Scientist: The target is thioredoxin from Natronomonas: MSVTLKDFYADWCGPCKTQDPILEELAEDYPDVEFDKVDVDSEQDVANEYQVRSLPTLIVENDQGVVERFVGVTQRDDLETALGDAGA

The starting nanobody, numbered sequentially along its chain, is: QVQLQESGGGLVQAGGSLRLSCKASGIIVSLHIMTWYRQAPGKERELVALIYSDGKIFTVDSVKGRFTISRDNVQNTVYLEMNNLKPEDTAVYYCNAEDFARKREYWGQGTQVTVSS

The predicted pose of the binder on its target:
Amino acid sequence: MSVTLKDFYADWCGPCKTQDPILEELAEDYPDVEFDKVDVDSEQDVANEYQVRSLPTLIVENDQGVVERFVGVTQRDDLETALGDAGA
Amino acid sequence: QVQLQESGGGLVQAGGSLRLSCKASGIIVSLHIMTWYRQAPGKERELVALIYSDGKIFTVDSVKGRFTISRDNVQNTVYLEMNNLKPEDTAVYYCNAEDFARKREYWGQGTQVTVSS
């Protein structure tokens, strides 16, 4: 089961900077999860595909598709629940 | 032209309370992410609390339970109620609005909060 957490961000997004350390610490405990940072300014097609309209947006997905979508700064506990639901 | 004007700062003793206001013009606060930041002398500016367009809020752990962000859509104003203030809360507090469609953000000029022991 391939699990990915996509982090949609931009350099002008202040709340994204608050989200970053939460994801960095989470990644240390989930080495099998792919943490994919998506810059919405340089990867507009990907941001449109996932219908991203606010930052940060975090999407947890696996081989079967999107498992969970979070809009805004999201705490570790919520992310861990979504990662477990995705098979991580 | 977007303008954000903070007010309500001042000098207060530890344990006291203040309410900061951010009056907005040129944007509608309920349609944007509105954020309070602070910057203490010699430190980087840090996020304190924010409110999303749907009303969801986030508050950093260091002020959780003491600070409350809210908004008044009729007055087009965002508030930060600060209770049980501590000397480490001393900083210039800034209001911020994010405009995702225009890929930019707007800042107020800041209001000083000083907490004496």

Colleague: All structures and binding changes here are computed predictions, not measurements.

Scientist: Binder F58, in CDR2, rests against target T18 and V73. Is predicted binding worse or better with F58M?

Colleague: Worse. The mutant has no reliable placement on the target. A flexible methionine may cover that patch less well than a flat ring.

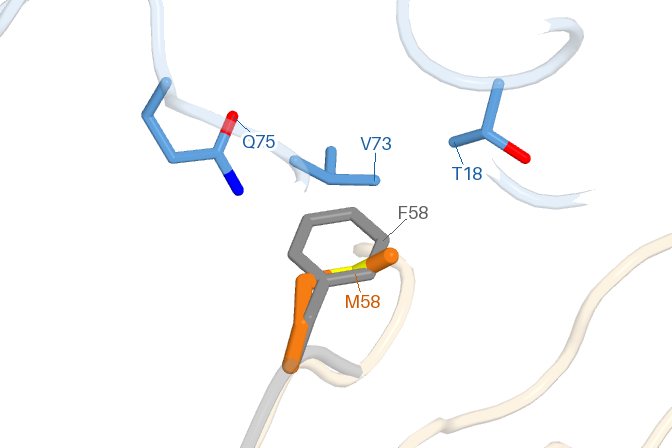
F58M overlaid on the earlier pose, with the old side chain gray, the new one orange, and target T18, V73 and Q75 blue. Dashes in these pictures mark polar contacts in a single prediction; the text follows the consensus of the predictions, so the two can differ.

Scientist: In CDR3, F100 contacts target W12 and the loop from V52 to L55. Would F100N outcompete the starting design?

Colleague: No, it is predicted to lose. Its bound position is uncertain, but small, polar asparagine probably cannot replace the ring's broad nonpolar surface.

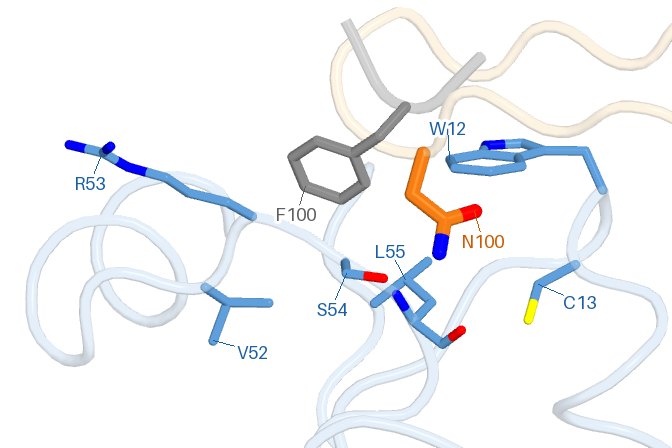
F100N overlaid on the earlier pose, near target W12 and V52 to L55.

Scientist: Y52 in CDR2 lies against target G72 and hydrogen-bonds to the V73 backbone. I claim Y52L is a better binder. Agree or disagree?

Colleague: Disagree; it is expected to bind worse. No clear pose emerges. Leucine cannot make a side-chain hydrogen bond, though its shape could equally be the trouble.

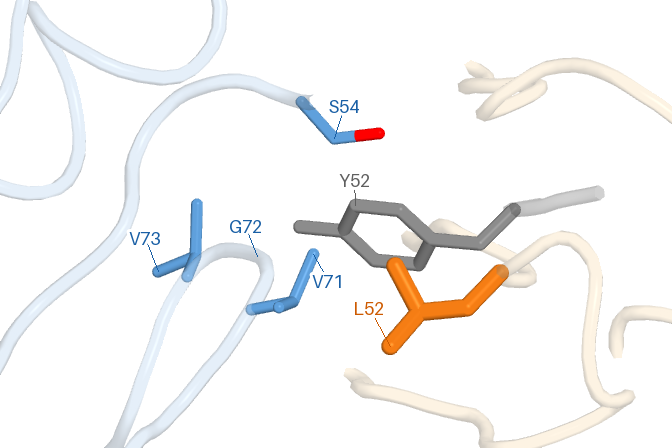
Y52L beside target V71, G72 and V73.

Scientist: I33 in CDR1 grazes target S54 and L55, and L50 in CDR2 meets target P15. Is I33P/L50M going to bind worse?

Colleague: No, better in the prediction, so it becomes the working design. P33 sits against target S54, and M50 keeps the P15 contact. Binder E98 leaves target G14 and P15 for W12 and a hydrogen bond to the L55 backbone, while binder F100 reaches target V40. The pair may reseat CDR3, but neither earns the credit alone.

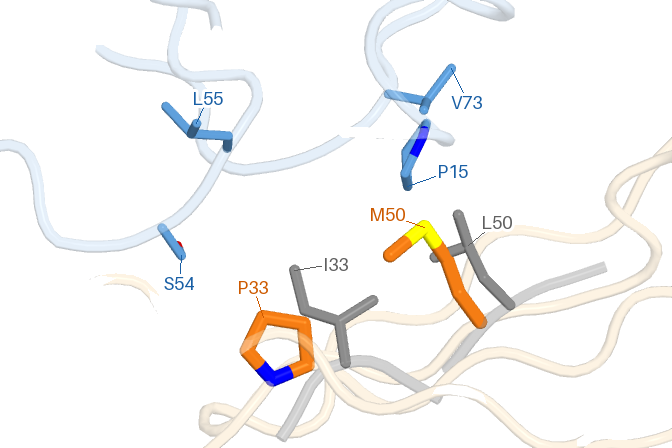
I33P/L50M with target P15, S54, L55 and V73.

Scientist: Binder F58 now touches target T18, V73 and Q75, and F100 spans target W12, V40 and V52 to L55. Is binding gained or reduced with F58V/F100L?

Colleague: Predicted binding is greatly reduced. The mutant finds no convincing pose, perhaps because shrinking both rings weakens two patches at once.

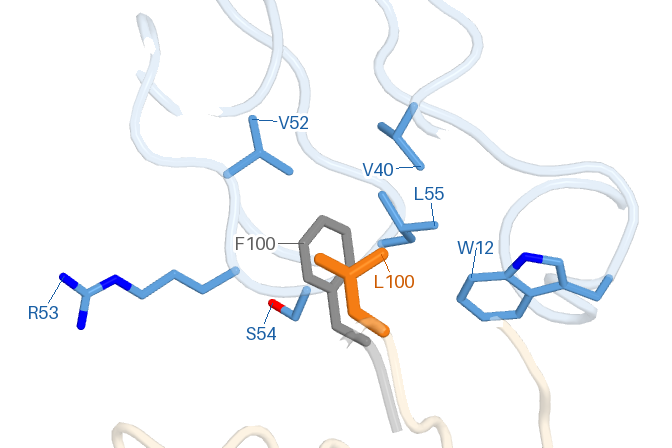
F100L among target W12, V40 and V52 to L55.

Scientist: E98 in CDR3 contacts target W12 and L55, bonding to the latter's backbone. If we swap in E98L, does the binder hold on any differently?

Colleague: Yes, it is predicted to hold on better, and we keep it. L98 nestles against target W12, C13 and P15, while binder F100 loses target V40 and binder E105 loses target W12. This largely nonpolar patch probably suits leucine better than a charge that is costly to bury.

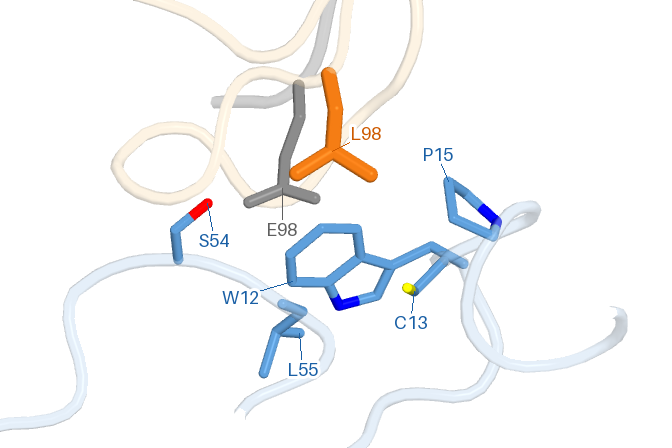
E98L next to target W12, C13, P15 and L55.

Scientist: Binder P33 now only brushes target S54, while L98 covers target W12, C13 and P15. Is binding worse or better with P33I/L98G?

Colleague: Far worse, by the prediction, with no dependable pose. Glycine removes the leucine's packing and may loosen CDR3, although reverting position 33 could contribute.

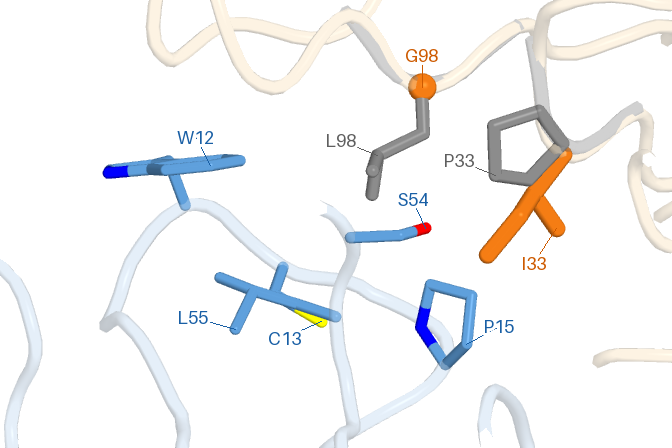
P33I/L98G with target W12, C13, P15 and S54.

Scientist: Binder Y52 touches target V71 and G72 and bonds to the V73 backbone. K103 in CDR3 leans on target W12 and forms a salt bridge with D41. Would Y52L/K103V outcompete the working design?

Colleague: No, it is expected to lose badly. Its placement is unresolved. Y52L is already unfavorable alone, and losing the charge pair plausibly adds to the cost.

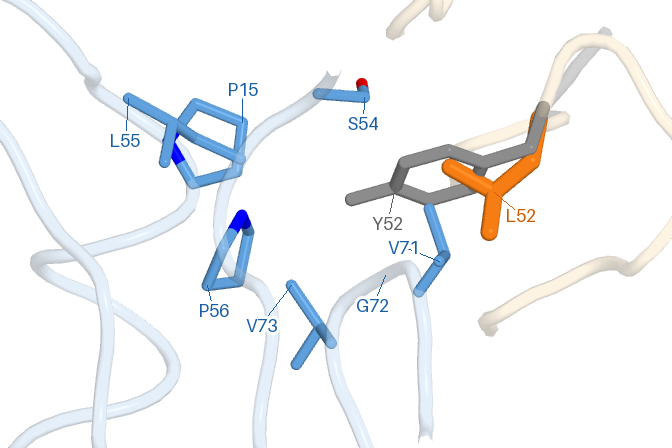
Y52L overlaid on the earlier pose, by target V71, G72 and V73.

Scientist: Binder F58 covers target T18, V73 and Q75, and F100 covers target W12 and V52 to L55. Suppose I claim F58L/F100W binds better. Do you agree?

Colleague: I disagree; computed binding is far worse. There is no trustworthy pose to explain it, but leucine may be too small for one site, or tryptophan too bulky for the other.

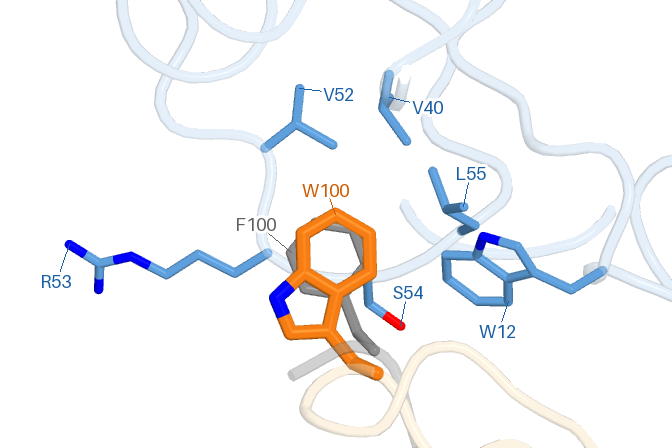
F100W with target W12, V40 and V52 to L55.

Scientist: Starting from those same two rings and their contacts, is F58V/F100W going to bind worse?

Colleague: Yes, much worse in the prediction. W100 keeps the phenylalanine's partners, but V58 reaches only target V73. Binder L47 picks up target T18, yet Y52 loses its hydrogen bond and L98 loses target P15. A larger ring at 100 apparently cannot make up for less coverage at 58.

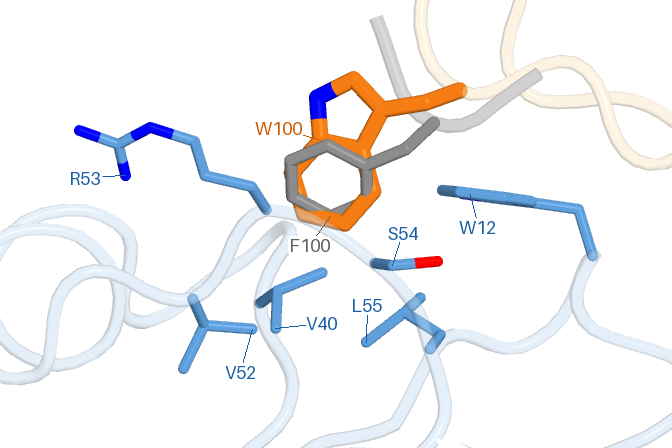
F100W alongside target W12, V40 and V52 to L55.

Scientist: Binder Y52 still lies along target V71 to V73, and R104 in CDR3 skims target W12. Is binding gained or reduced with Y52N/R104L?

Colleague: Gained, as modelled, and both replacements carry forward. N52 hydrogen-bonds to the target's V71 backbone, while L104 hardly meets W12 either. A shorter side chain may fit better at 52, though this pair doesn't separate the effects.

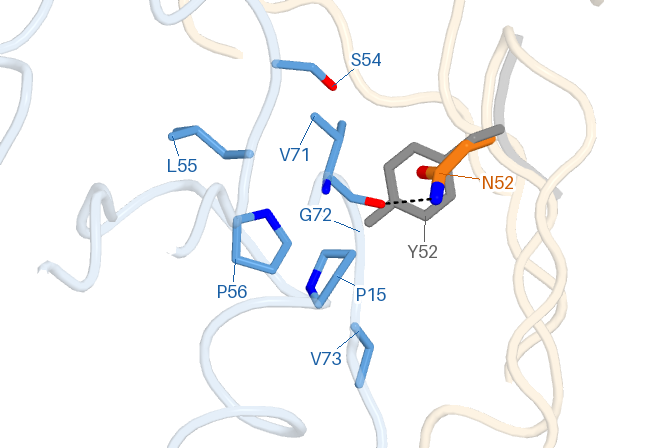
Y52N near target V71, G72 and V73.

Scientist: Binder N52 has that backbone bond, and F58 touches target T18, I22, V73 and Q75. With N52L/F58L, does the binder hold on any differently?

Colleague: Yes, its predicted hold is far weaker. L52 contacts target V71 and G72 without the bond, and L58 misses target T18 and I22. Binder L98 shifts from target C13 and P15 to L55. Losing touch with the target's helix may matter, but either replacement could be responsible.

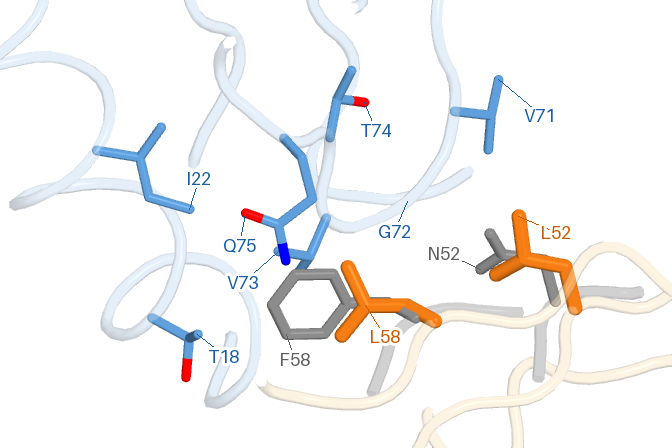
N52L/F58L with target T18, I22 and V71 to Q75.

Scientist: In CDR3, R102 has no lasting target contact and L104 only grazes target W12. Is binding worse or better with R102K/L104R?

Colleague: Neither; it is predicted to be about unchanged, so the working design stays. Both positions remain peripheral, which suggests that Y52N drives the earlier gain more than R104L does.

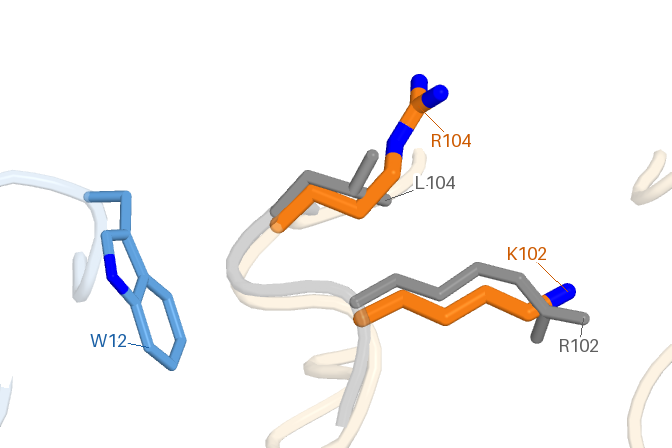
R102K/L104R with target W12.

Scientist: Binder L98 sits on target W12, C13 and P15, and its neighbor D99 brushes W12. Would L98I/D99G outcompete the working design?

Colleague: No, it is predicted to lose by a wide margin. It settles into no clear pose. Isoleucine branches closer to the backbone and may fit poorly, or glycine may make CDR3 too mobile.

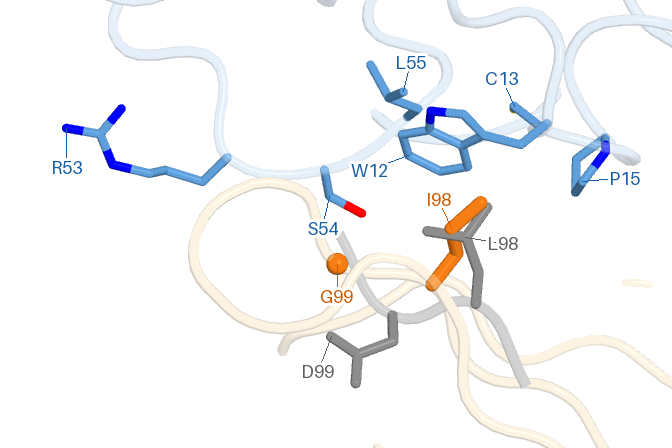
L98I/D99G beside target W12, C13 and P15.

Scientist: Binder N52 bonds to the target's V71 backbone, while R102 has no steady partner. My claim is that N52V/R102K binds better. Agree or disagree?

Colleague: Agree; predicted binding is far better, and this becomes the working design. Binder V52 presses against target V71, M50 gains target G72, and K102 stays unengaged. Since R102K also appears in the neutral pair, valine is the likelier cause. Its compact nonpolar shape may allow a closer fit than the longer leucine does.

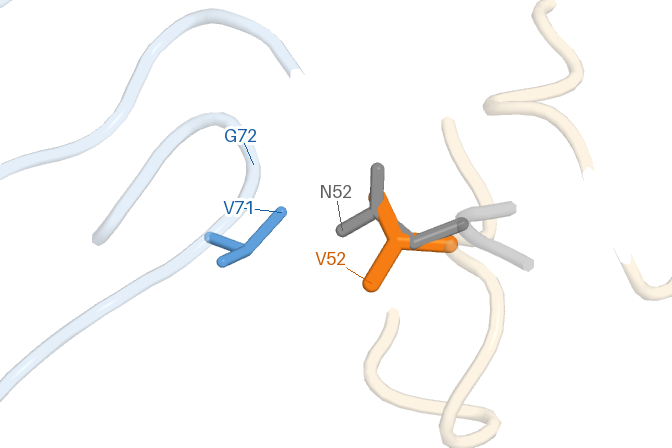
N52V against target V71 and G72.

Scientist: K56 in CDR2 hydrogen-bonds to target T74 and the V71 backbone, and binder F100 lies on target V52 to L55. Is K56Y/F100L going to bind worse?

Colleague: Yes, worse as computed. Y56 rests on target T74 and bonds to D78 and the Q75 backbone. L100 keeps the target loop and adds W12, while binder P33 and L98 gain target S54 and L55, respectively. These contacts don't readily explain the decline.

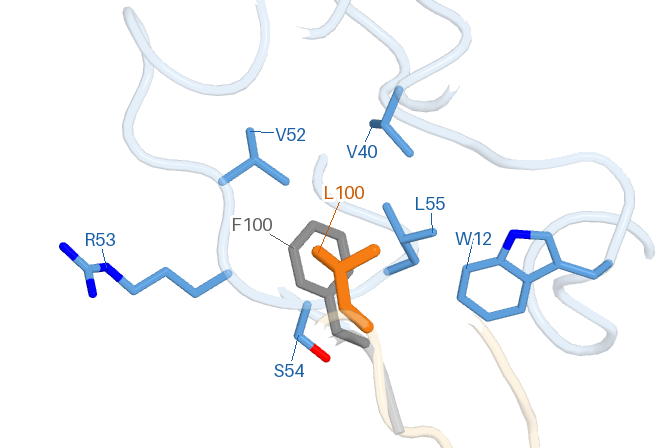
F100L near target W12, V40 and V52 to L55.

Scientist: Binder D99 lightly touches target W12, and F100 lies on that same loop. Is binding gained or reduced with D99N/F100L?

Colleague: Sharply reduced, in the prediction. N99 still just grazes target W12, and L100 meets W12 and the loop, so the contacts offer little explanation. Every mutant containing F100L loses, hinting that the ring matters, but that replacement never appears alone.

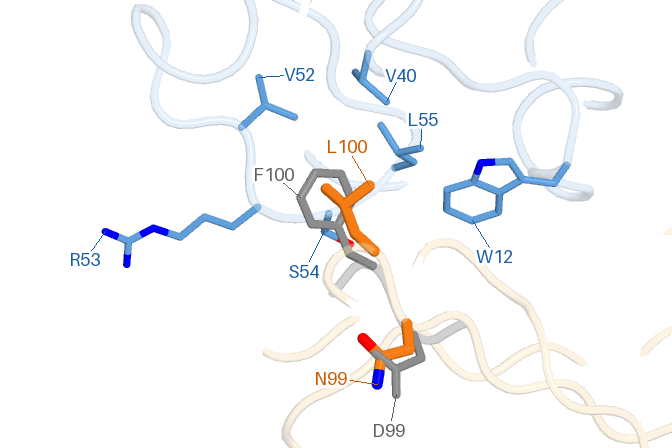
D99N/F100L with target W12, V40 and V52 to L55.

Scientist: Which design comes out best overall?

Colleague: The one carrying I33P/L50M/Y52V/E98L/R102K/R104L. It is predicted to bind far better than the start, with a confidently modelled interface: QVQLQESGGGLVQAGGSLRLSCKASGIIVSLHPMTWYRQAPGKERELVAMIVSDGKIFTVDSVKGRFTISRDNVQNTVYLEMNNLKPEDTAVYYCNALDFAKKLEYWGQGTQVTVSS

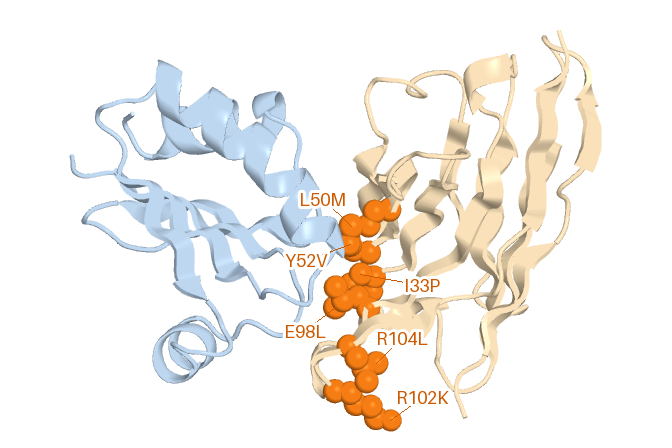
The final complex, with the target pale blue, the binder pale orange, and side chains that differ from the start as orange spheres.

Scientist: So what does this target want from a binder?

Colleague: The predictions favor well-fitted nonpolar side chains. Leucine at binder position 98 covers target W12, C13 and P15. Phenylalanine at 58 spans target T18, I22, V73 and Q75, and another at 100 covers target V52 to L55. A compact valine at binder position 52 meets target V71, while M50, which arrives together with P33, and framework L47 both rest on target P15.

Polar contacts accompany that packing: binder K56 bonds to target T74 and the V71 backbone, K103 pairs with target D41, and E105 bonds to the target's G14 backbone. Binder positions 102 and 104 seem tolerant.

The predictions disfavor leucine at 52, glutamate at 98, and every tested departure from either phenylalanine. Changing binder K56, D99 or K103, or putting glycine or isoleucine at 98, also looks risky, though that evidence comes only from paired replacements.